# Fitting a nanobody to a DUF1364 protein

The starting design was a nanobody that sat across helices and loops of its target, a DUF1364 family protein from Comamonadaceae.

Target sequence: MTFARKPYERKPQPLYAPMHRTGSYAKPAPAAAIAKTEPKRNPHLLSMARGQSCVLRVEEVCNRDPATVVAAHSNLGIHGKAGARKADDQYHVHACSACHQWLDQGPAPAAIKECAFMAGHLWMVDMWRGIVAGFLDGTPKDRAAAQWALDQLNATPAGQGDLE

Starting nanobody: QVQLVESGGGLVQAGGSLRLSCTASGRTSSIYIMAWFRQAPGKERDRVSAINWKRGRTWYHDSVKGRFTISRDNAKNTVYLQMNSLKPEDTAVYYCAASGRRFPLNWGDFEYWGQGTQVTVSS

The two are predicted to dock like this:
């Protein structure tokens, strides 16, 4: 197994298949410019990073200090990043200050940073699913924000009343 | 301030069953999530199953869904993992863990750990 026990191989884990790596990631046709979309923002979702563990855990970078964890946005254009415009809020990870700086400004190749972000984002989706399903306790605002993120990602788990 | 004591591991043939137990003591009111992790040699600890301590809602890794059942007995401060239809790939050291953090996701989010109990599933 390429990953330890393949927790990231669950078929409903949408980061690999349905969200960004569907066959429809936005390679623009030459003449069909991708319309600029309104930024998707959810400040409460970002505030939920407070006191959480870093999900990037970059080798020899991570400080493992929950007090420094913030919502770190994706740097990928397909997530809405463009110049000073941040990616849409559903495309963030909980990152300690050191891993956040590494992601944004560290010397690693972009492909390595992208892989680290995507792996961490799978943990974010698992957390949001846990909150929505009631496994993880959350305030009504937490559940609404998690549901919002899953809706933007089309990542609501199968079986939430979908298959009858 | 929370101590976790595990029991119930052992050697079992494929297709067999085991029940692990984990009893918590100390400041158990601070526990939010109890979980079972497992670690095979050379691999990281992976979350197998977890339970919301107060609400009883459960989570299962896809590789164990339908075979493993996590449950609790709040009167005994004990969490159980019933493992049925065991396979050789279930062989690992199983750890009980507890967290008071708000959204514990992986092993780094858990403050309290048992010593681990070996489960070996022979072909």
């Amino acid at each position: 197994m390429t990953f330890a026990r393949k927790p990231y191989e669950r078929k409903p884990q949408p980061l690999y298949a349905p969200m960004h790596r569907t066959g429809s990631y936005a390679k623009p046709a030459p003449a069909a410019a991708i319309a600029k979309t309104e930024p998707k923002r959810n400040p409460h979702l970002l505030s939920m990073a407070r006191g959480q563990s870093c999900v990037l855990r970059v080798e020899e970078v991570c400080n493992r200090d929950p007090a420094t964890v913030v919502a770190a946005h994706s740097n990928l254009g397909i997530h809405g990043k463009a110049g000073a415009r941040k990616a849409d809020d559903q495309y963030h990870v909980h990152a300690c200050s050191a891993c956040h700086q590494w992601l944004d400004q560290g010397p690693a190749p972009a492909a390595i940073k992208e892989c680290a972000f995507m792996a961490g984002h799978l943990w974010m989706v698992d957390m949001w699913r846990g909150i929505v399903a009631g496994f993880l306790d959350g305030t009504p605002k937490d559940r609404a924000a998690a549901q919002w993120a899953l809706d933007q990602l089309n990542a609501t788990p199968a079986g939430q009343g979908d298959l009858e | 301030q929370v101590q976790l004591v595990e029991s119930g591991g052992g050697l079992v043939q494929a297709g067999g069953s085991l029940r692990l137990s984990c009893t918590a003591s100390g400041r158990t009111s601070s526990i939010y999530i109890m979980a079972w992790f497992r670690q095979a040699p050379g691999k990281e600890r992976d979350r197998v199953s977890a339970i919301n301590w107060k609400r009883g809602r459960t989570w299962y890794h896809d590789s164990v869904k339908g075979r493993f059942t996590i449950s609790r007995d709040n009167a005994k401060n004990t969490v159980y993992l019933q493992m049925n239809s065991l396979k050789p790939e279930d062989t690992a050291v199983y750890y009980c863990a507890a967290s008071g953090r708000r959204f514990p996701l992986n092993w780094g989010d858990f403050e309290y750990w048992g010593q681990g109990t070996q489960v070996t599933v022979s072909s």

CDR1 and CDR2 gathered around the target loop carrying Phe135 and Asp137. From CDR3, Phe103 and Leu105 lay against a largely hydrophobic patch around target Met127, while Asp109 hydrogen-bonded to target Ser53. Residues are numbered sequentially along each chain.

All structures and outcomes here were computed rather than measured, with changes in binding read from how a structure prediction model scored each variant's interface.

## CDR3 and the target's Asp137 loop

Round 1 made W107D in CDR3, which ranked better and became the current lead. Trp107 had lacked a stable partner, whereas Asp107 formed a salt bridge with target Arg57. That pairing may have helped, though the pose also shifted, bringing binder Phe103 against target Gly138 and Asp142.

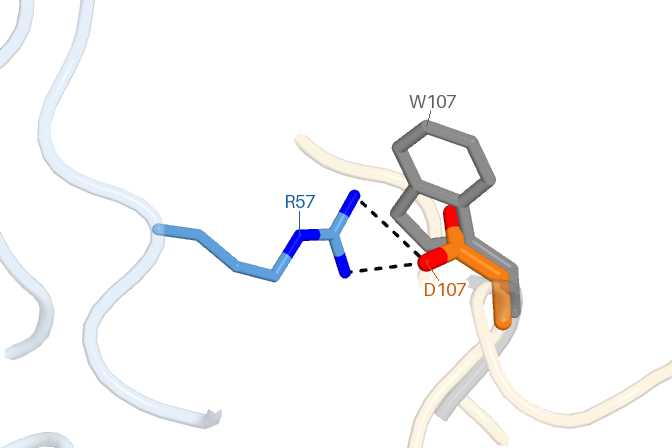
W107D beside target Arg57, with the old side chain gray, the new one orange and the target blue. The close-ups each come from a single predicted structure, whose polar contacts are dashed; only those that persist from model to model count as bonds in the text.

Round 2 tried Y32N+N52D, in CDR1 and CDR2, and gave a far poorer predicted binder. Tyr32 and Asn52 had both hydrogen-bonded to target Asp137, and Asn52 also to the backbone of target Phe135. The model could not place the variant reliably, so repulsion between the new Asp52 and target Asp137 is only a plausible explanation.

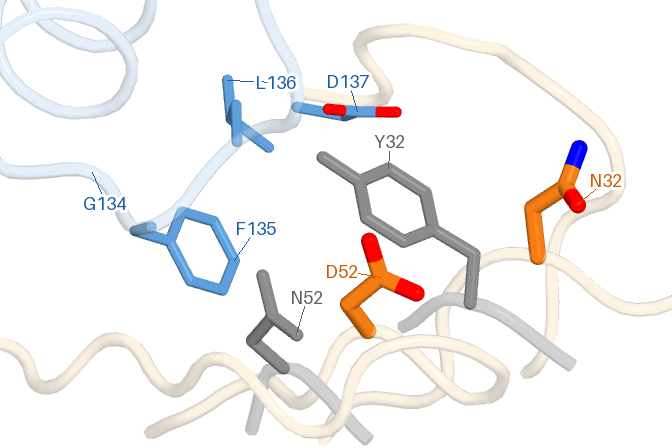
Y32N+N52D at the target loop from Gly134 to Asp137.

In round 3, F103W+N106R was superior by the score and joined W107D in the current lead. Trp103 kept the hydrophobic contacts with target Met48, Met127, Ile131 and Leu136, and added a hydrogen bond to the Asp137 backbone, which a phenylalanine ring cannot make. Arg106 stayed against target Trp123, hydrogen-bonded to the Val55 backbone and lay along target Arg57 despite their like charges. Binder Asp107 lost its salt bridge. Either mutation, or both, could account for the gain.

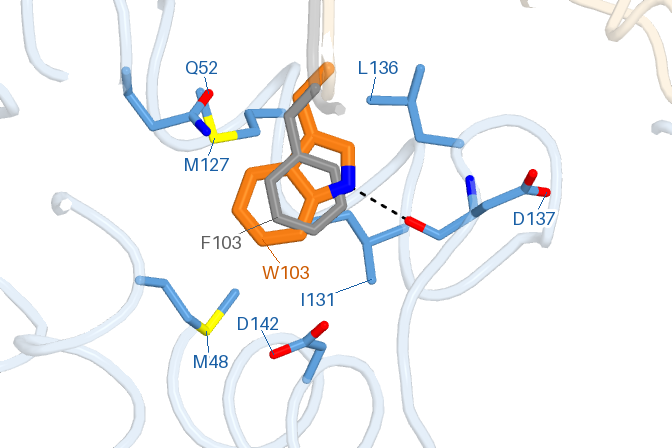
F103W among target Met48, Met127, Ile131, Leu136 and Asp137.

## Around target Trp123 and Met127

T58S+L105I ranked about the same in round 4 and was not kept. Position 58 in CDR2 only grazed the target with either side chain. Ile105 met target Trp123 and Met127 as leucine had, suggesting that this surface accepts either aliphatic shape.

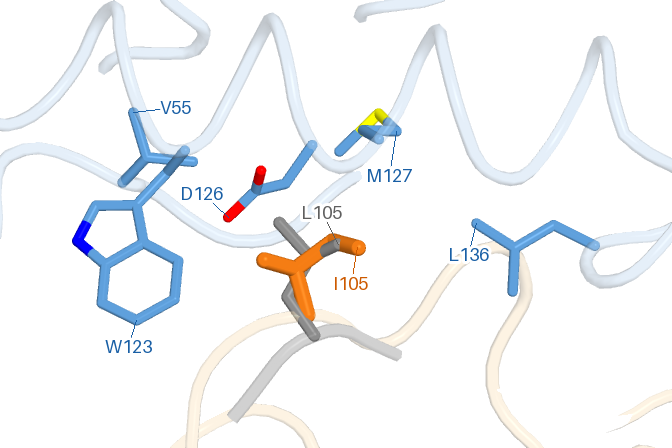
L105I near target Val55, Trp123 and Met127.

Round 5 combined R57N+L105F+R106N, leaving the nanobody far less likely to bind, by the model. Binder Asn57 hydrogen-bonded to the backbone of target Gly134, and the bulkier Phe105 reached target Asp126. However, Asn106 lacked arginine's bond to target Val55, and in the shifted pose binder Asn52 lost its bond to target Asp137. No single mutation can be blamed.

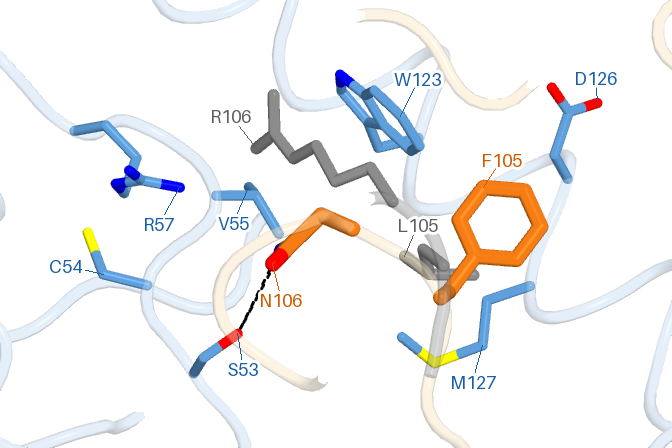
L105F+R106N with target Val55, Arg57, Trp123, Asp126 and Met127.

Y32F+R106N, in round 6, was inferior by the score. Without its hydroxyl, residue 32 let go of target Asp137. Asn106 hydrogen-bonded to target Arg57 in place of the Val55 backbone, and the pose moved. Either lost backbone bond might have contributed.

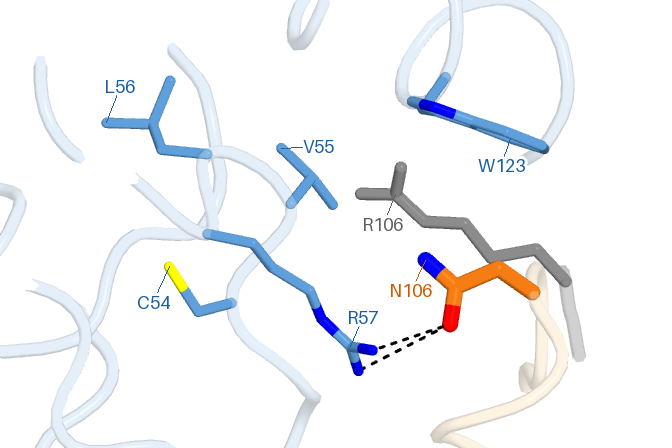
R106N beside target Val55, Arg57 and Trp123.

## CDR3 along the target's Ser53 loop

Round 7 introduced L105H+D109A, which ranked worse. His105 left target Trp123 and hydrogen-bonded to target His94. Ala109 gave up both the hydrogen bond to target Ser53 and the salt bridge that Asp109 made with target Arg57 in the current lead. The new polar contact apparently did not repay those losses.

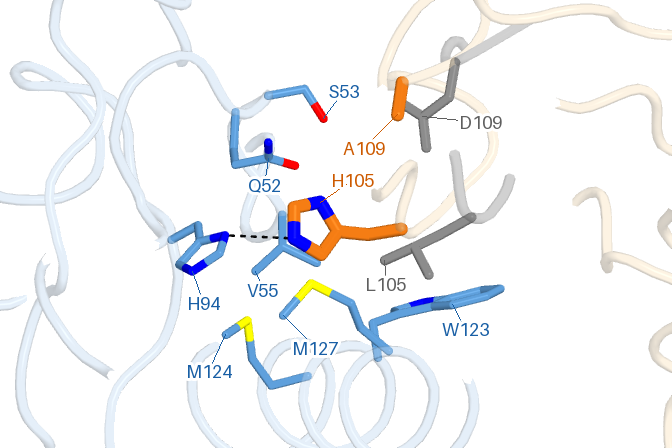
L105H+D109A with target Ser53, His94, Trp123 and Met127.

D109S alone, in round 8, was expected to hurt greatly. Serine preserved the hydrogen bond to target Ser53 but could not form the salt bridge, which points to the charge as important. Binder Asp107 paired with target Arg57 in the altered pose, without rescuing the result.

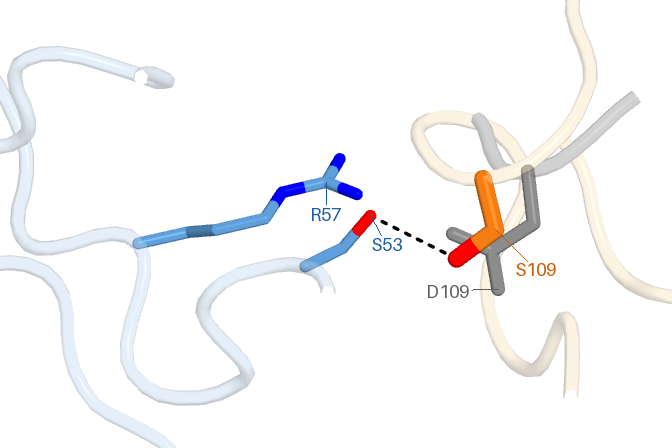
D109S next to target Ser53 and Arg57.

Round 9 tested L105P and produced a much poorer predicted binder. Pro105 rested on target Val55, having lost leucine's contacts with Trp123 and Met127. Proline has little reach and restricts the backbone, so it probably both uncovered the patch and bent CDR3.

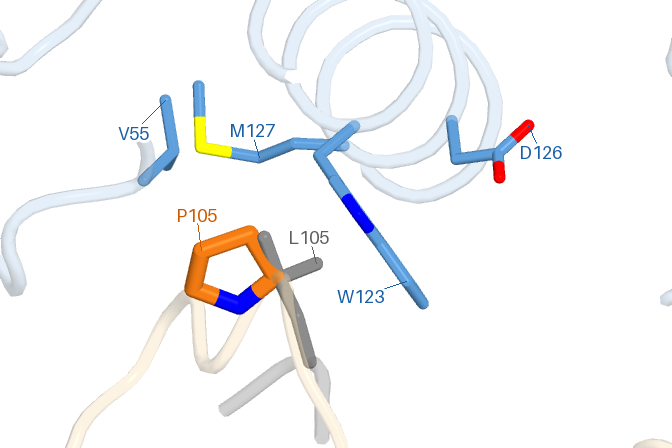
L105P with target Val55, Trp123 and Met127.

With R102K+P104A+D109E, round 10 ranked far worse. Binder positions 102 and 104 made only glancing contact before and after. Glu109 still touched target Ser53, but had neither that hydrogen bond nor the salt bridge to target Arg57. Side-chain length may therefore matter as well as charge, although removing Pro104 could also have loosened the loop.

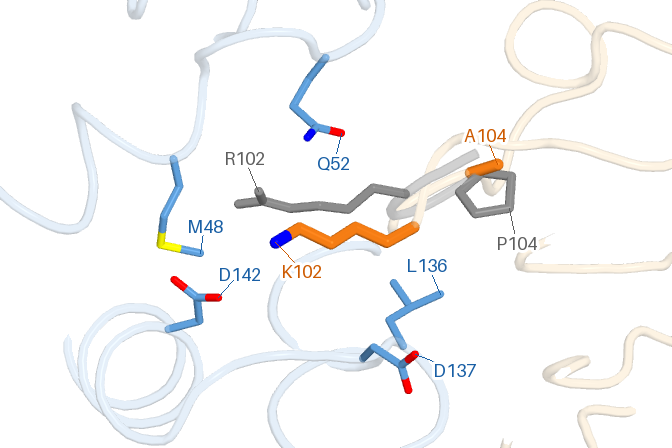
R102K+P104A near target Gln52, Leu136, Asp137 and Asp142.

## Facing target Arg57

Round 11 paired R102P+R106D and was far inferior by the score. Pro102 stayed at the fringe of the interface. Asp106 formed a salt bridge with target Arg57, but lost the contacts with target Val55 and Trp123 as the nanobody shifted.

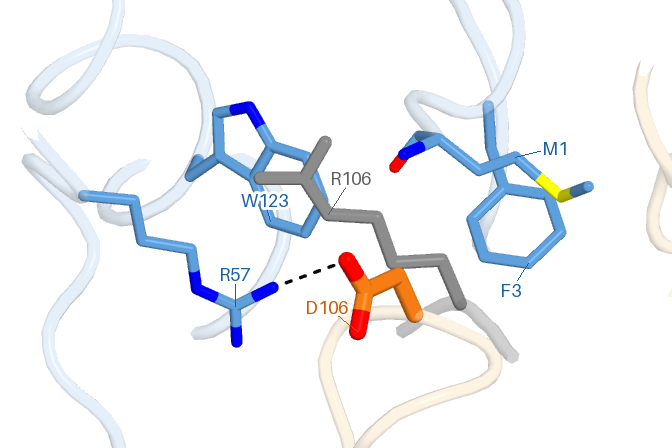
R106D with target Met1, Phe3, Arg57 and Trp123, the old binder laid onto the new pose.

In round 12, R106E on its own made binding much less likely, by the model. Glu106 also paired with target Arg57 and touched target Tyr8, again leaving Val55 and Trp123 in a changed pose. An acid looks like the natural partner for a nearby arginine, yet the backbone hydrogen bond and packing of binder Arg106 seem to have been worth more than opposite charges.

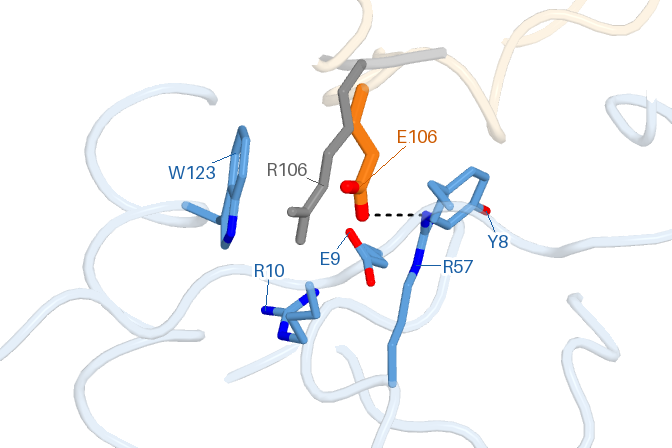
R106E with target Tyr8, Arg57 and Trp123, the old binder overlaid on the new pose.

## From target Met48 to Phe135

W103L ranked far worse in round 13. Leucine still met target Met127, Ile131 and Leu136, but no longer reached Met48, Gln52 or Asp142 and could not hydrogen-bond to the Asp137 backbone. Being hydrophobic was apparently not enough at a site with room for a large ring.

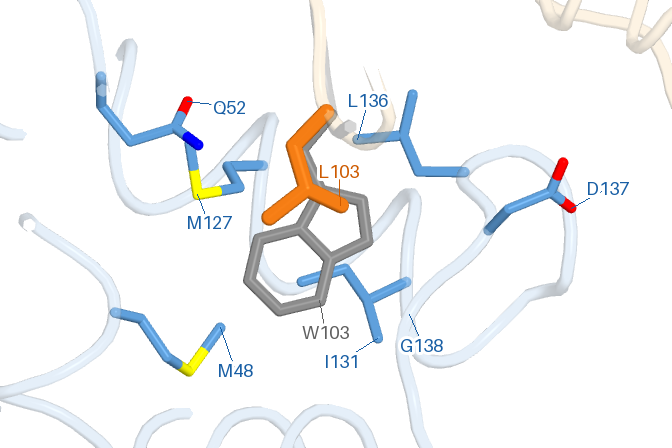
W103L among target Met48, Gln52, Met127, Ile131 and Leu136.

Round 14 brought I33Y+P104S, a pair expected to hurt considerably. In CDR1, Tyr33 kept isoleucine's contact with target Phe135 and added Leu136 and a hydrogen bond to the Asp137 backbone, while binder Tyr32 lost its own bond there. Ser104, like proline, merely brushed target Leu136. The pose moved, but the contacts do not explain so large a drop.

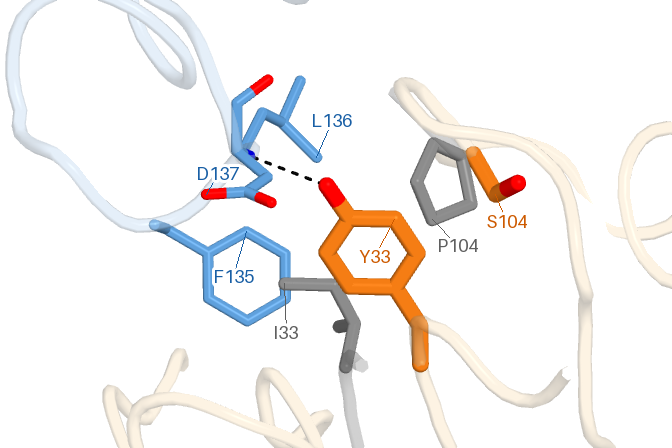
I33Y+P104S beside target Phe135, Leu136 and Asp137.

Round 15's W103Y+D109L was a far poorer predicted binder. Tyr103 lost tryptophan's contacts with target Met48 and Asp142, along with its backbone hydrogen bond. Leu109 leaned on target Ser53 but could make none of aspartate's polar interactions. Both mutations plausibly contributed, given rounds 8 and 13.

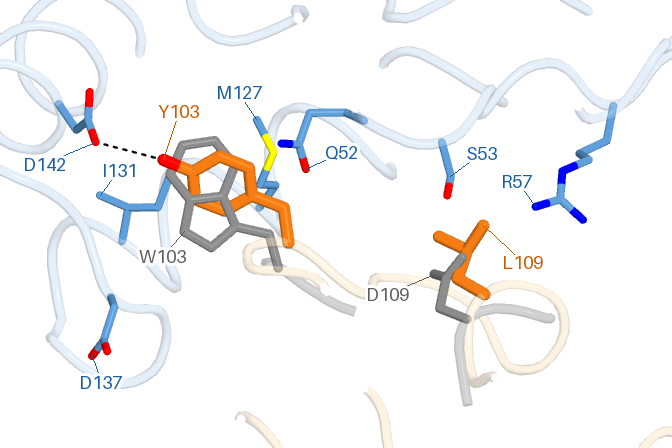
W103Y+D109L with target Ser53, Arg57, Met127, Asp137 and Asp142.

Round 16's Y32R+G100V+D107E was a better predicted binder and became the current lead. Arg32 only skimmed target Asp137, where tyrosine had hydrogen-bonded, and binder positions 100 and 107 had no lasting target contact before or after. Binder Arg57 gained contact with target Phe135, but it had done so in several poorer variants too. The contacts leave this gain unexplained.

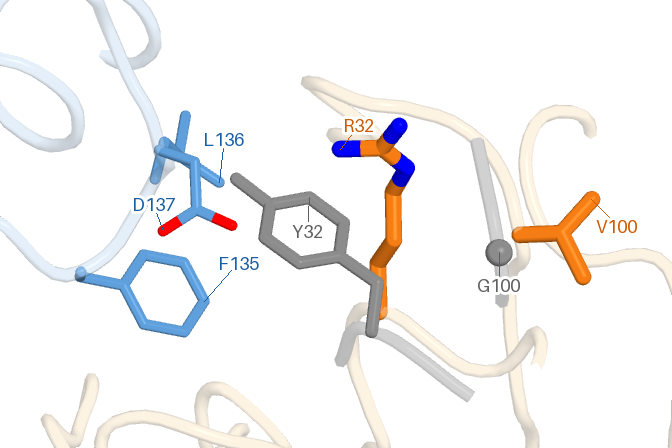
Y32R+G100V near target Phe135, Leu136 and Asp137.

Round 17 added R57S+R101S+L105Y to that lead and ranked far worse. Binder Ser57 hydrogen-bonded to the backbone of target Gly134 instead of Ala133 and no longer covered Phe135. Ser101 lost arginine's bond to target Ser53. Tyr105 retained target Trp123 and Met127 and reached Val55 and the Ser53 backbone. The shortened side chains, the added bulk or both may have driven the accompanying change in pose.

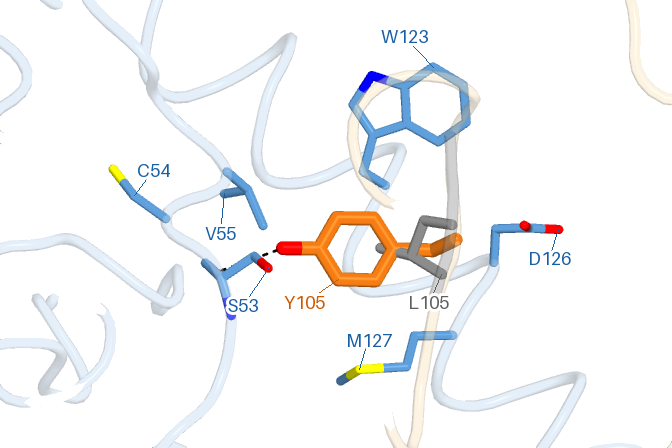
L105Y with target Ser53, Val55, Trp123 and Met127.

## The whole interface

The best design came from round 16. It carried Y32R+G100V+F103W+N106R+W107E relative to the starting nanobody and ranked far better than it, with a confidently predicted interface.

Final nanobody: QVQLVESGGGLVQAGGSLRLSCTASGRTSSIRIMAWFRQAPGKERDRVSAINWKRGRTWYHDSVKGRFTISRDNAKNTVYLQMNSLKPEDTAVYYCAASVRRWPLREGDFEYWGQGTQVTVSS

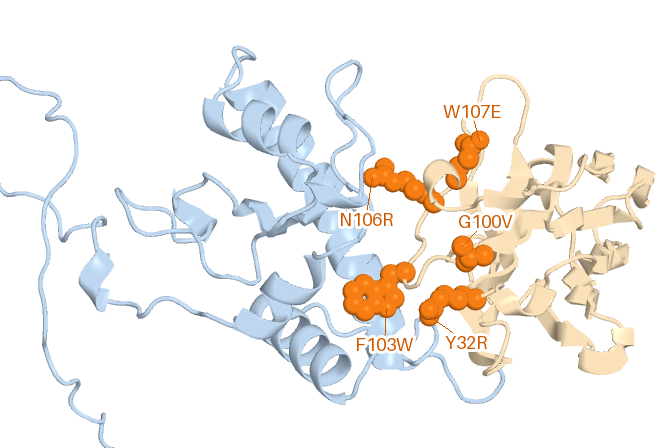
The final complex, with the target pale blue, the binder pale orange and side chains that differ from the start as orange spheres.

The predictions favor a CDR3 with tryptophan at 103, spanning the target's hydrophobic patch and hydrogen-bonding to its Asp137 backbone. They favor leucine or isoleucine at 105 against target Trp123 and Met127, arginine at 106 to reach the target's Val55 backbone and Trp123, and aspartate at 109 to pair with target Arg57.

The favored design also kept binder Ile33, Ala50, Asn52, Arg57 and Trp59 around target Phe135, with binder Asn52 and Arg55 as polar partners for target Asp137, though none was tested alone. Binder positions 32, 100 and 107 ended with little direct contact and tolerated change together.

The clearest things to avoid, by the model, are a smaller side chain at 103, proline at 105, an acid at 106 and loss of the charge at 109. A new salt bridge or hydrogen bond generally did not pay when it displaced the contacts those positions already made.